Mutating a nanobody against ribosomal protein eL31

The target is large ribosomal subunit protein eL31: MAPAKKGGEKKKGRSAINEVVTREYTINIHKRIHGVGFKKHAPRALKEIRKFAMKEMGTPDVRIDTRLNKAVWAKGIRNVPYRIRVRLSRKRNEDEDSPNKLYTLVTYVPVTTFKNLQTVNVDEN

The starting binder is a nanobody, numbered sequentially along its chain: DVQLVESGGGLVQPGGSLRLSCAASGFTFSDYAMSWFRQAPGKEREFIGAISALGGITYYADSEKGRFTISRDNSKNTLYLQMNSLRPEDTAVYYCAAKRYYISSSGSDVDYWGQGTLVTVSS

Here is the predicted structure of the unmutated complex.
Amino acid sequence: MAPAKKGGEKKKGRSAINEVVTREYTINIHKRIHGVGFKKHAPRALKEIRKFAMKEMGTPDVRIDTRLNKAVWAKGIRNVPYRIRVRLSRKRNEDEDSPNKLYTLVTYVPVTTFKNLQTVNVDEN
Amino acid sequence: DVQLVESGGGLVQPGGSLRLSCAASGFTFSDYAMSWFRQAPGKEREFIGAISALGGITYYADSEKGRFTISRDNSKNTLYLQMNSLRPEDTAVYYCAAKRYYISSSGSDVDYWGQGTLVTVSS
């Protein structure tokens, strides 16, 4: 016997909030760090990527995947990619006691060209 | 000086539509998630919905039931609320709110408030 019967649960449209959403974006790194007086571009690029993800997906908790970190650092501290393709995934936090119920994982999408790449929704995994 | 100025309120008949605007100044608009709240006379302030700083996510409270649409134009530093199929219970003062970087649905977790615009839905 179930206290909240699931069979026969009719749904009038569900709220879109808190859905797991995955999208791919091309980030213009050069534009975001251009004119900065420092020569430590790789740490700055990662900071800008984190800010982009936070502002795009609306979560305060943003986690950079190791492969993305390596891609940004691949040619040293000063020589960062002009553009980078990333995948932003809104995910539920497994820690139920966390003050943040959602986080955004940013992963690296290797590409051979950036031509005609647009922001697209991606089915998760 | 940070300012959020709502406009577009007024008297509308039941079943009508209104579009509210919130003009922002004094801060980098694209750094802020934006939200709409309302407060009817004698009631607590109610969250309506929010949009992320870059517009990637919109969130709506269940109470609006799909009648409202939130959008933003970062080139004009303006937040919008399109309200359709208005009912007398939508009568309230409508406020825009800003939160740096991420979405908040809590009124206590808001950086800036607008002054409000009155919407009256009546015959």

All structures and binding effects described here are computed predictions, not measurements.

1. In the binder's CDR2, Ser52 hydrogen-bonds to the backbone of target Glu56, Ala53 packs against target Lys55 and shares a backbone hydrogen bond with it, and Tyr59 rests on target Ile17. Would you expect S52Y, A53W and Y59V to destabilise the complex? Prediction: Yes, it is likely destabilised, and the starting design remains the current lead. No reliable binding arrangement emerges. Two large rings may not fit against the target helix, though shortening position 59 could also matter.

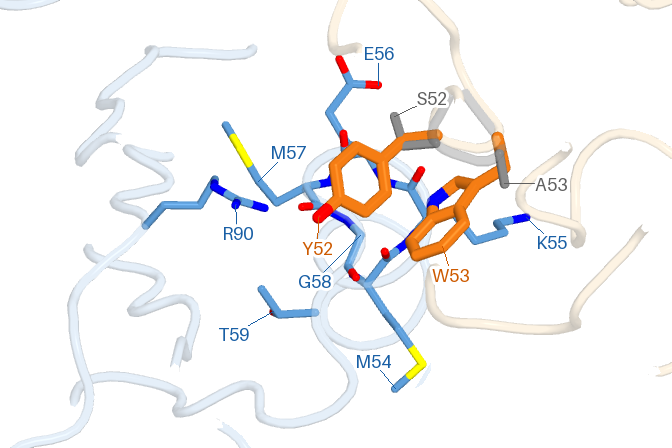
S52Y and A53W overlaid on the earlier pose near target Lys55 and Glu56, with old side chains gray, new ones orange and target residues blue. The close-ups each come from a single predicted structure, whose polar contacts are dashed; the description keeps to bonds found in a majority of the models.

2. In the binder's CDR3, Tyr102 lies against target loop residues Thr59 and Pro60, while Gly107 has no steady partner. Do Y102R and G107L do anything to binding at all? Prediction: Yes, they strengthen it, and both are carried forward. Arg102 keeps the Pro60 contact and hydrogen-bonds to target Asn100. Elsewhere, binder Tyr60 gains target Arg14, and binder Tyr101 loses target Lys51. Arginine's long stem and polar tip plausibly help, but this step cannot separate their effect from that of Leu107, which makes no lasting target contact.

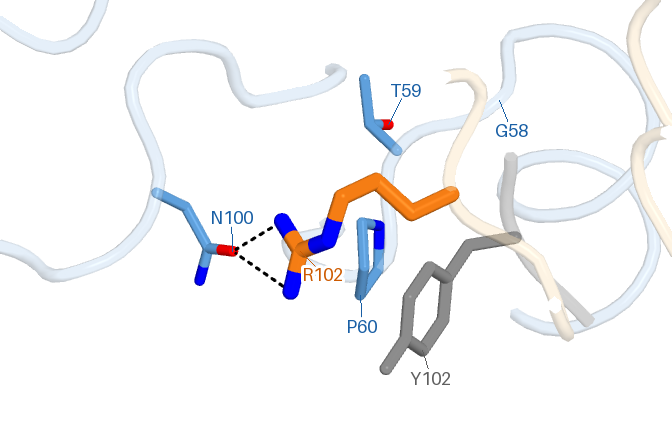
Y102R beside target Thr59, Pro60 and Asn100.

3. Binder Ile57, in CDR2, nestles against target Val21, Met57 and Arg90. In CDR3, Arg102 meets target Pro60 and Asn100, and Asp109 has no regular target contact. Is binding preserved in the I57S, R102D, D109G variant? Prediction: No, it is greatly reduced, and the mutations are dropped. The binder cannot be placed with confidence. Serine probably gives up nonpolar packing and aspartate lacks arginine's reach, but no single mutation can be blamed.

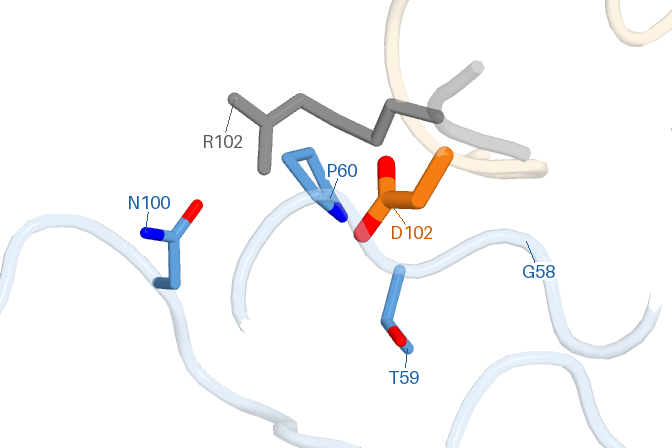
R102D overlaid on the earlier pose near target Pro60 and Asn100.

4. In CDR2, binder Gly56 hydrogen-bonds through its backbone to target Arg23 and Glu56, and binder Thr58 grazes target Ser15. Verdict on G56D with T58A? Prediction: Strongly detrimental, so the current lead stands. The new contacts are uncertain. Glycine may allow a backbone shape that aspartate resists, although T58A could contribute.

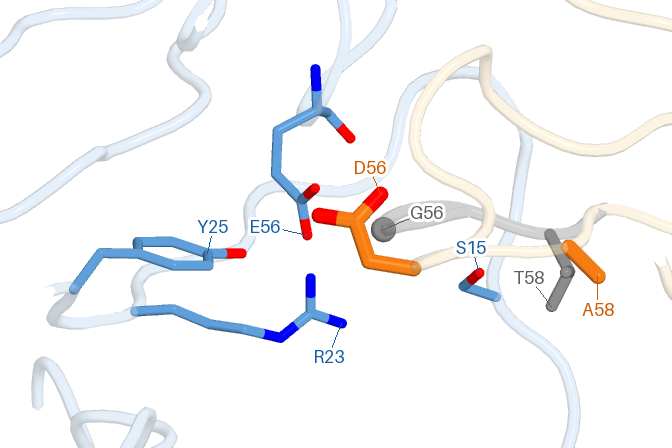
G56D and T58A overlaid on the earlier pose near target Ser15, Arg23 and Glu56.

5. Binder Ser105, in CDR3, only brushes target Ile17. Would you expect S105D to destabilise the complex? Prediction: No, the complex is likely stabilised, and Asp105 joins the current lead. It touches Ile17 just as lightly, so the contacts do not explain the gain. A negative charge here may suit a target rich in lysine and arginine.

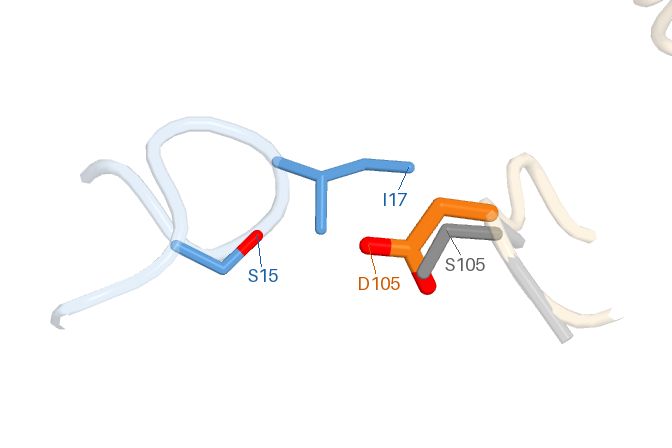
S105D beside target Ser15 and Ile17.

6. Binder Leu107, in CDR3, has no steady contact with the target. Does L107E affect binding at all? Prediction: Yes, it weakens it sharply, and leucine stays. No dependable complex emerges, and there is no lost leucine contact to explain why. A charge here might disturb the shape of CDR3.

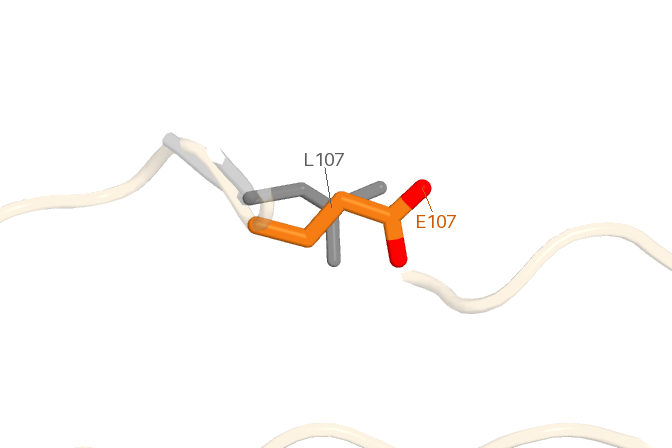
L107E overlaid on the earlier pose, with no target residue near enough to draw.

7. Binder Leu54, in CDR2, presses against target Phe52, Lys55 and Glu56, with a backbone hydrogen bond to Lys55. Is binding preserved in the L54M variant? Prediction: No, it is greatly reduced, and the current lead is unchanged. Methionine loses Phe52 but keeps the other contacts. In this background, branched leucine may fit the aromatic ring better than flexible methionine does.

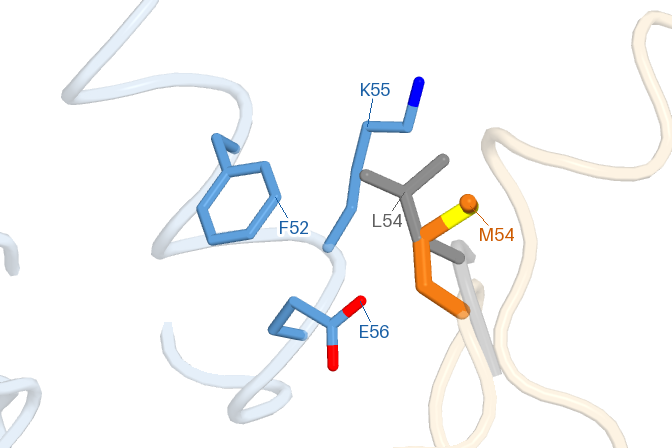
L54M beside target Phe52, Lys55 and Glu56.

8. Binder Ser30, in CDR1, makes only glancing contact with target Lys55. Verdict on S30V? Prediction: Strongly detrimental, so serine is kept. The variant has no clear placement, and so slight an original contact hardly explains the loss. A branched, nonpolar side chain may alter CDR1, whose neighbouring Asp31 forms a salt bridge with Lys55.

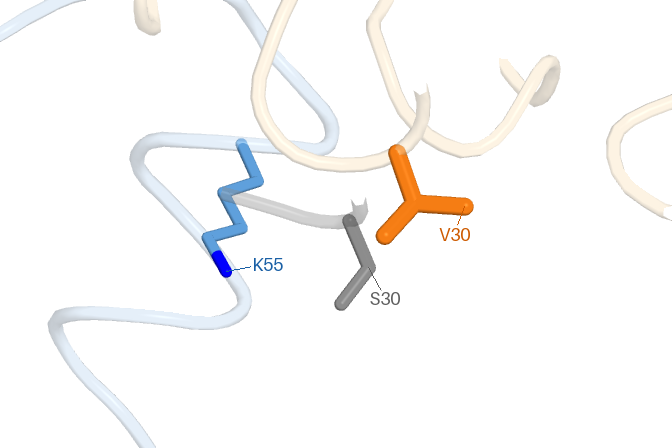
S30V beside target Lys55.

9. Binder Arg102 rests on target Pro60 and hydrogen-bonds to target Asn100. Would you expect the reversal R102Y to destabilise the complex? Prediction: Yes, it is likely destabilised, and arginine stays. Tyrosine lies against target Met54, Thr59 and Pro60 but lacks the Asn100 bond. Binder Tyr101 regains target Lys51, while binder Ile103 loses target Ile17. This isolates a benefit from arginine, perhaps because its hydrogen bond and the way it seats CDR3 outweigh tyrosine's broader packing.

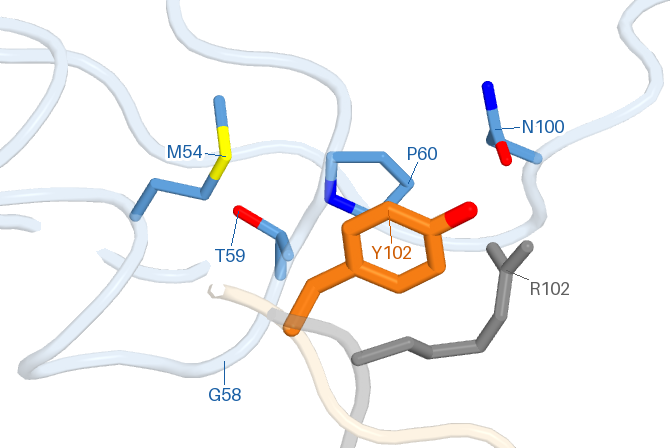
R102Y beside target Met54, Thr59, Pro60 and Asn100.

10. Binder Ser30 grazes target Lys55, binder Gly56 bonds through its backbone to target Arg23 and Glu56, and binder Tyr59 covers target Ala16 and Ile17. Do S30K, G56S and Y59F change binding at all? Prediction: Yes, they weaken it greatly, and none is kept. No trustworthy arrangement is found. Repulsion between lysines, lost glycine flexibility and the missing tyrosine hydroxyl are all possible causes.

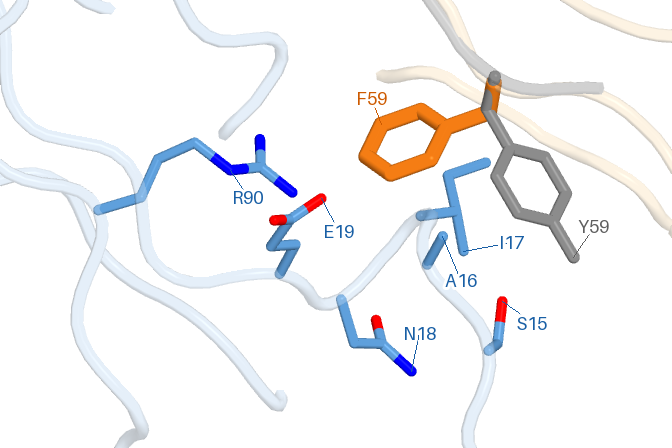
Y59F overlaid on the earlier pose near target Ala16, Ile17 and Arg90.

11. Binder Ser30 brushes target Lys55, which binder Ala53 holds by packing and a backbone hydrogen bond. In CDR3, Ile103 contacts target Ile17 and Gly58, pairing backbones with the latter. Is binding preserved with S30Q, A53D and I103F? Prediction: No, it falls steeply, and the current lead holds. The new contacts cannot be assigned. Burying a charge against the target helix or crowding the loop with a ring could be costly, and S30Q may add to the loss.

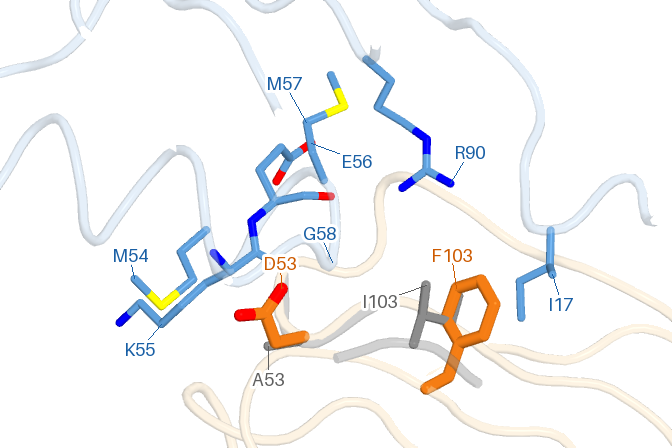
I103F and A53D overlaid on the earlier pose near target Ile17, Lys55 and Gly58.

12. Binder Leu54 touches target Phe52, Lys55 and Glu56, and binder Ile57 touches target Val21, Met57 and Arg90. Lys99, in CDR3, has no steady target partner. Verdict on L54M, I57L and K99I? Prediction: Beneficial, and all three are carried forward. Met54 still packs against Lys55 and Glu56 but loses Phe52 and the backbone bond to Lys55. Leu57 keeps Val21 and Met57, and Ile99 gains no partner. Binder Tyr59 now hydrogen-bonds to Arg90, while binder Ser52 loses its bond to Glu56. Since L54M alone is unfavorable, I57L, K99I or the combination presumably compensates, perhaps by letting Arg90 meet Tyr59.

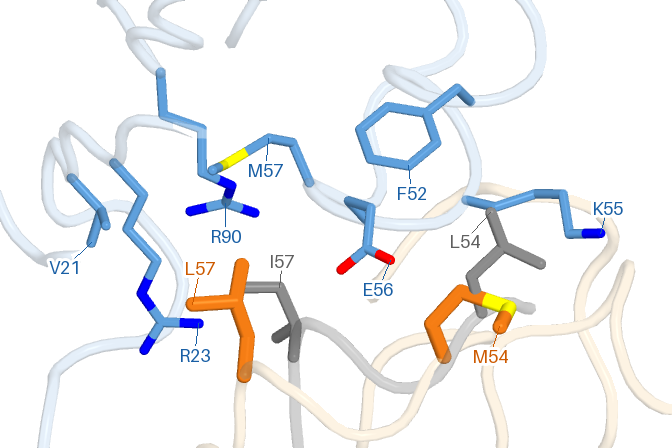
I57L and L54M beside target Val21, Phe52, Lys55, Met57 and Arg90.

13. Binder Leu57 sits against target Val21, on a strand, and Met57, on a helix. Would you expect L57W to destabilise the complex? Prediction: Yes, it is likely much less stable, and leucine stays. Tryptophan keeps both contacts, adds target Arg23 and hydrogen-bonds to the backbone of target Glu56, but the binder shifts. The ring probably fits only at the expense of the wider interface.

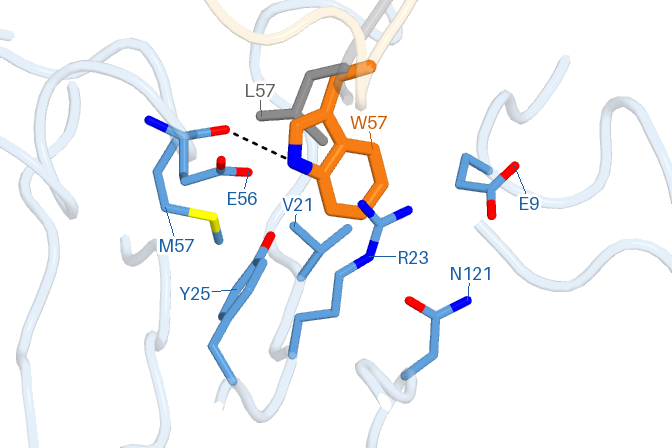
L57W beside target Val21, Arg23, Glu56 and Met57.

14. Binder Ser52 lightly touches target Lys55 and Glu56, and binder Ser104, in CDR3, skims target Ile17. Binder Tyr59 lies along target Ser15, Ala16 and Ile17 and hydrogen-bonds to target Arg90. Do S52L, Y59E and S104D do anything to binding? Prediction: Yes, they weaken it severely and are discarded. No convincing complex results. Glutamate probably cannot replace the ring's broad packing, though either serine mutation may share the blame.

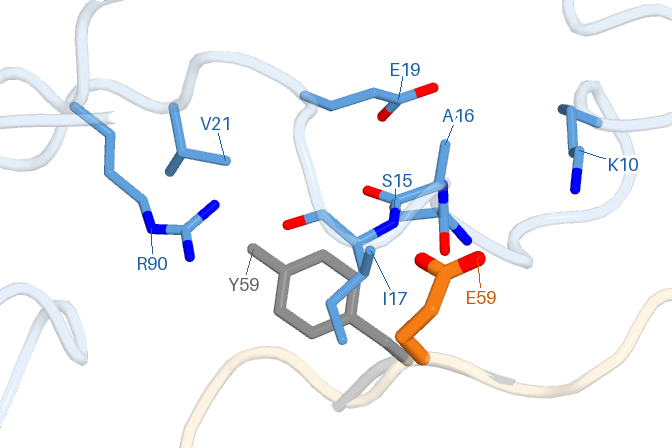
Y59E overlaid on the earlier pose near target Ser15, Ala16, Ile17 and Arg90.

15. Binder Asp31, in CDR1, forms a salt bridge with target Lys55. Is binding preserved in the D31E variant? Prediction: Yes, essentially preserved, though the current lead keeps aspartate. Glutamate loses the bridge and only grazes target Lys51 and Lys55. A negative charge near these lysines may be enough without exact pairing.

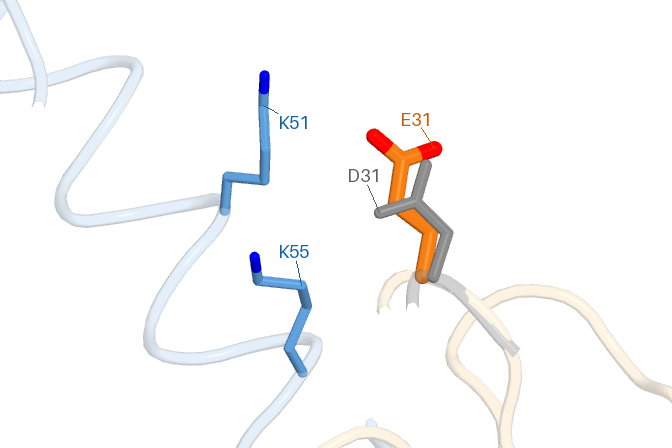
D31E beside target Lys51 and Lys55.

16. Binder Leu57 contacts target Val21 and Met57, binder Asp105 now rests against target Ile17, and binder Asp109 has no lasting target contact. Verdict on L57S, D105S and D109G? Prediction: Strongly detrimental, and none is adopted. The binder's position is unresolved. Ser57 likely leaves a nonpolar patch uncovered, D105S undoes an earlier gain, and Gly109 may loosen CDR3, but their effects cannot be separated.

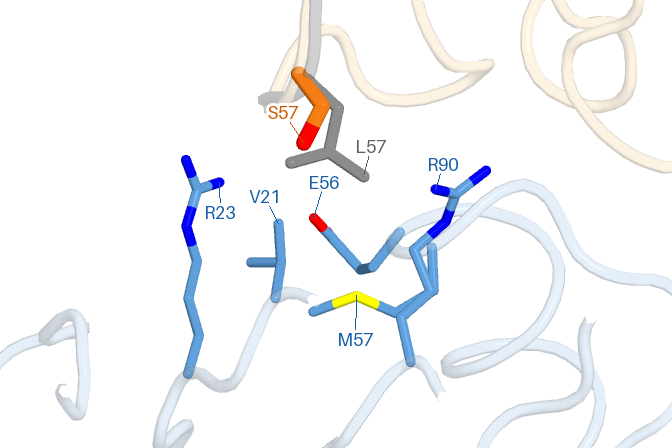
L57S overlaid on the earlier pose near target Val21 and Met57.

The best design overall comes from step 12 and carries L54M, I57L, K99I, Y102R, S105D and G107L. It is predicted to bind far better than the start, with a confidently modelled interface.

Its sequence is: DVQLVESGGGLVQPGGSLRLSCAASGFTFSDYAMSWFRQAPGKEREFIGAISAMGGLTYYADSEKGRFTISRDNSKNTLYLQMNSLRPEDTAVYYCAAIRYRISDSLSDVDYWGQGTLVTVSS

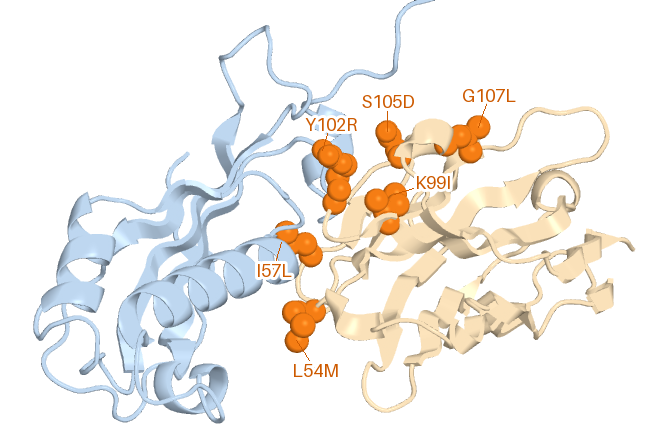
The final complex, with the target pale blue, the binder pale orange and side chains that differ from the start as orange spheres.

What does eL31 want from a binder? In CDR2, the predictions favor a medium-sized nonpolar residue at 57 against target Val21 and Met57, and tyrosine at 59 spanning target Ser15 to Ile17 and bonding to target Arg90. They favor keeping binder Ala53 and Gly56 small, although that evidence comes from combined mutations. Binder position 54 lays a nonpolar chain on target Lys55 and Glu56, with methionine faring well only alongside I57L and K99I.

In CDR3, the favored design sets Tyr101 on target Met54 and Lys55, Arg102 on target Pro60 and Asn100, Ile103 on target Ile17 and Gly58, and Asp105 beside target Ile17. In CDR1, either acidic residue serves at 31, near target Lys55.

The predictions disfavor tryptophan at binder position 57, valine at 30 and glutamate at 107, as well as the combinations that put serine at 57 or bulk at 52. Extra contacts alone do not ensure better predicted binding, and residues with little or no target contact can still matter greatly.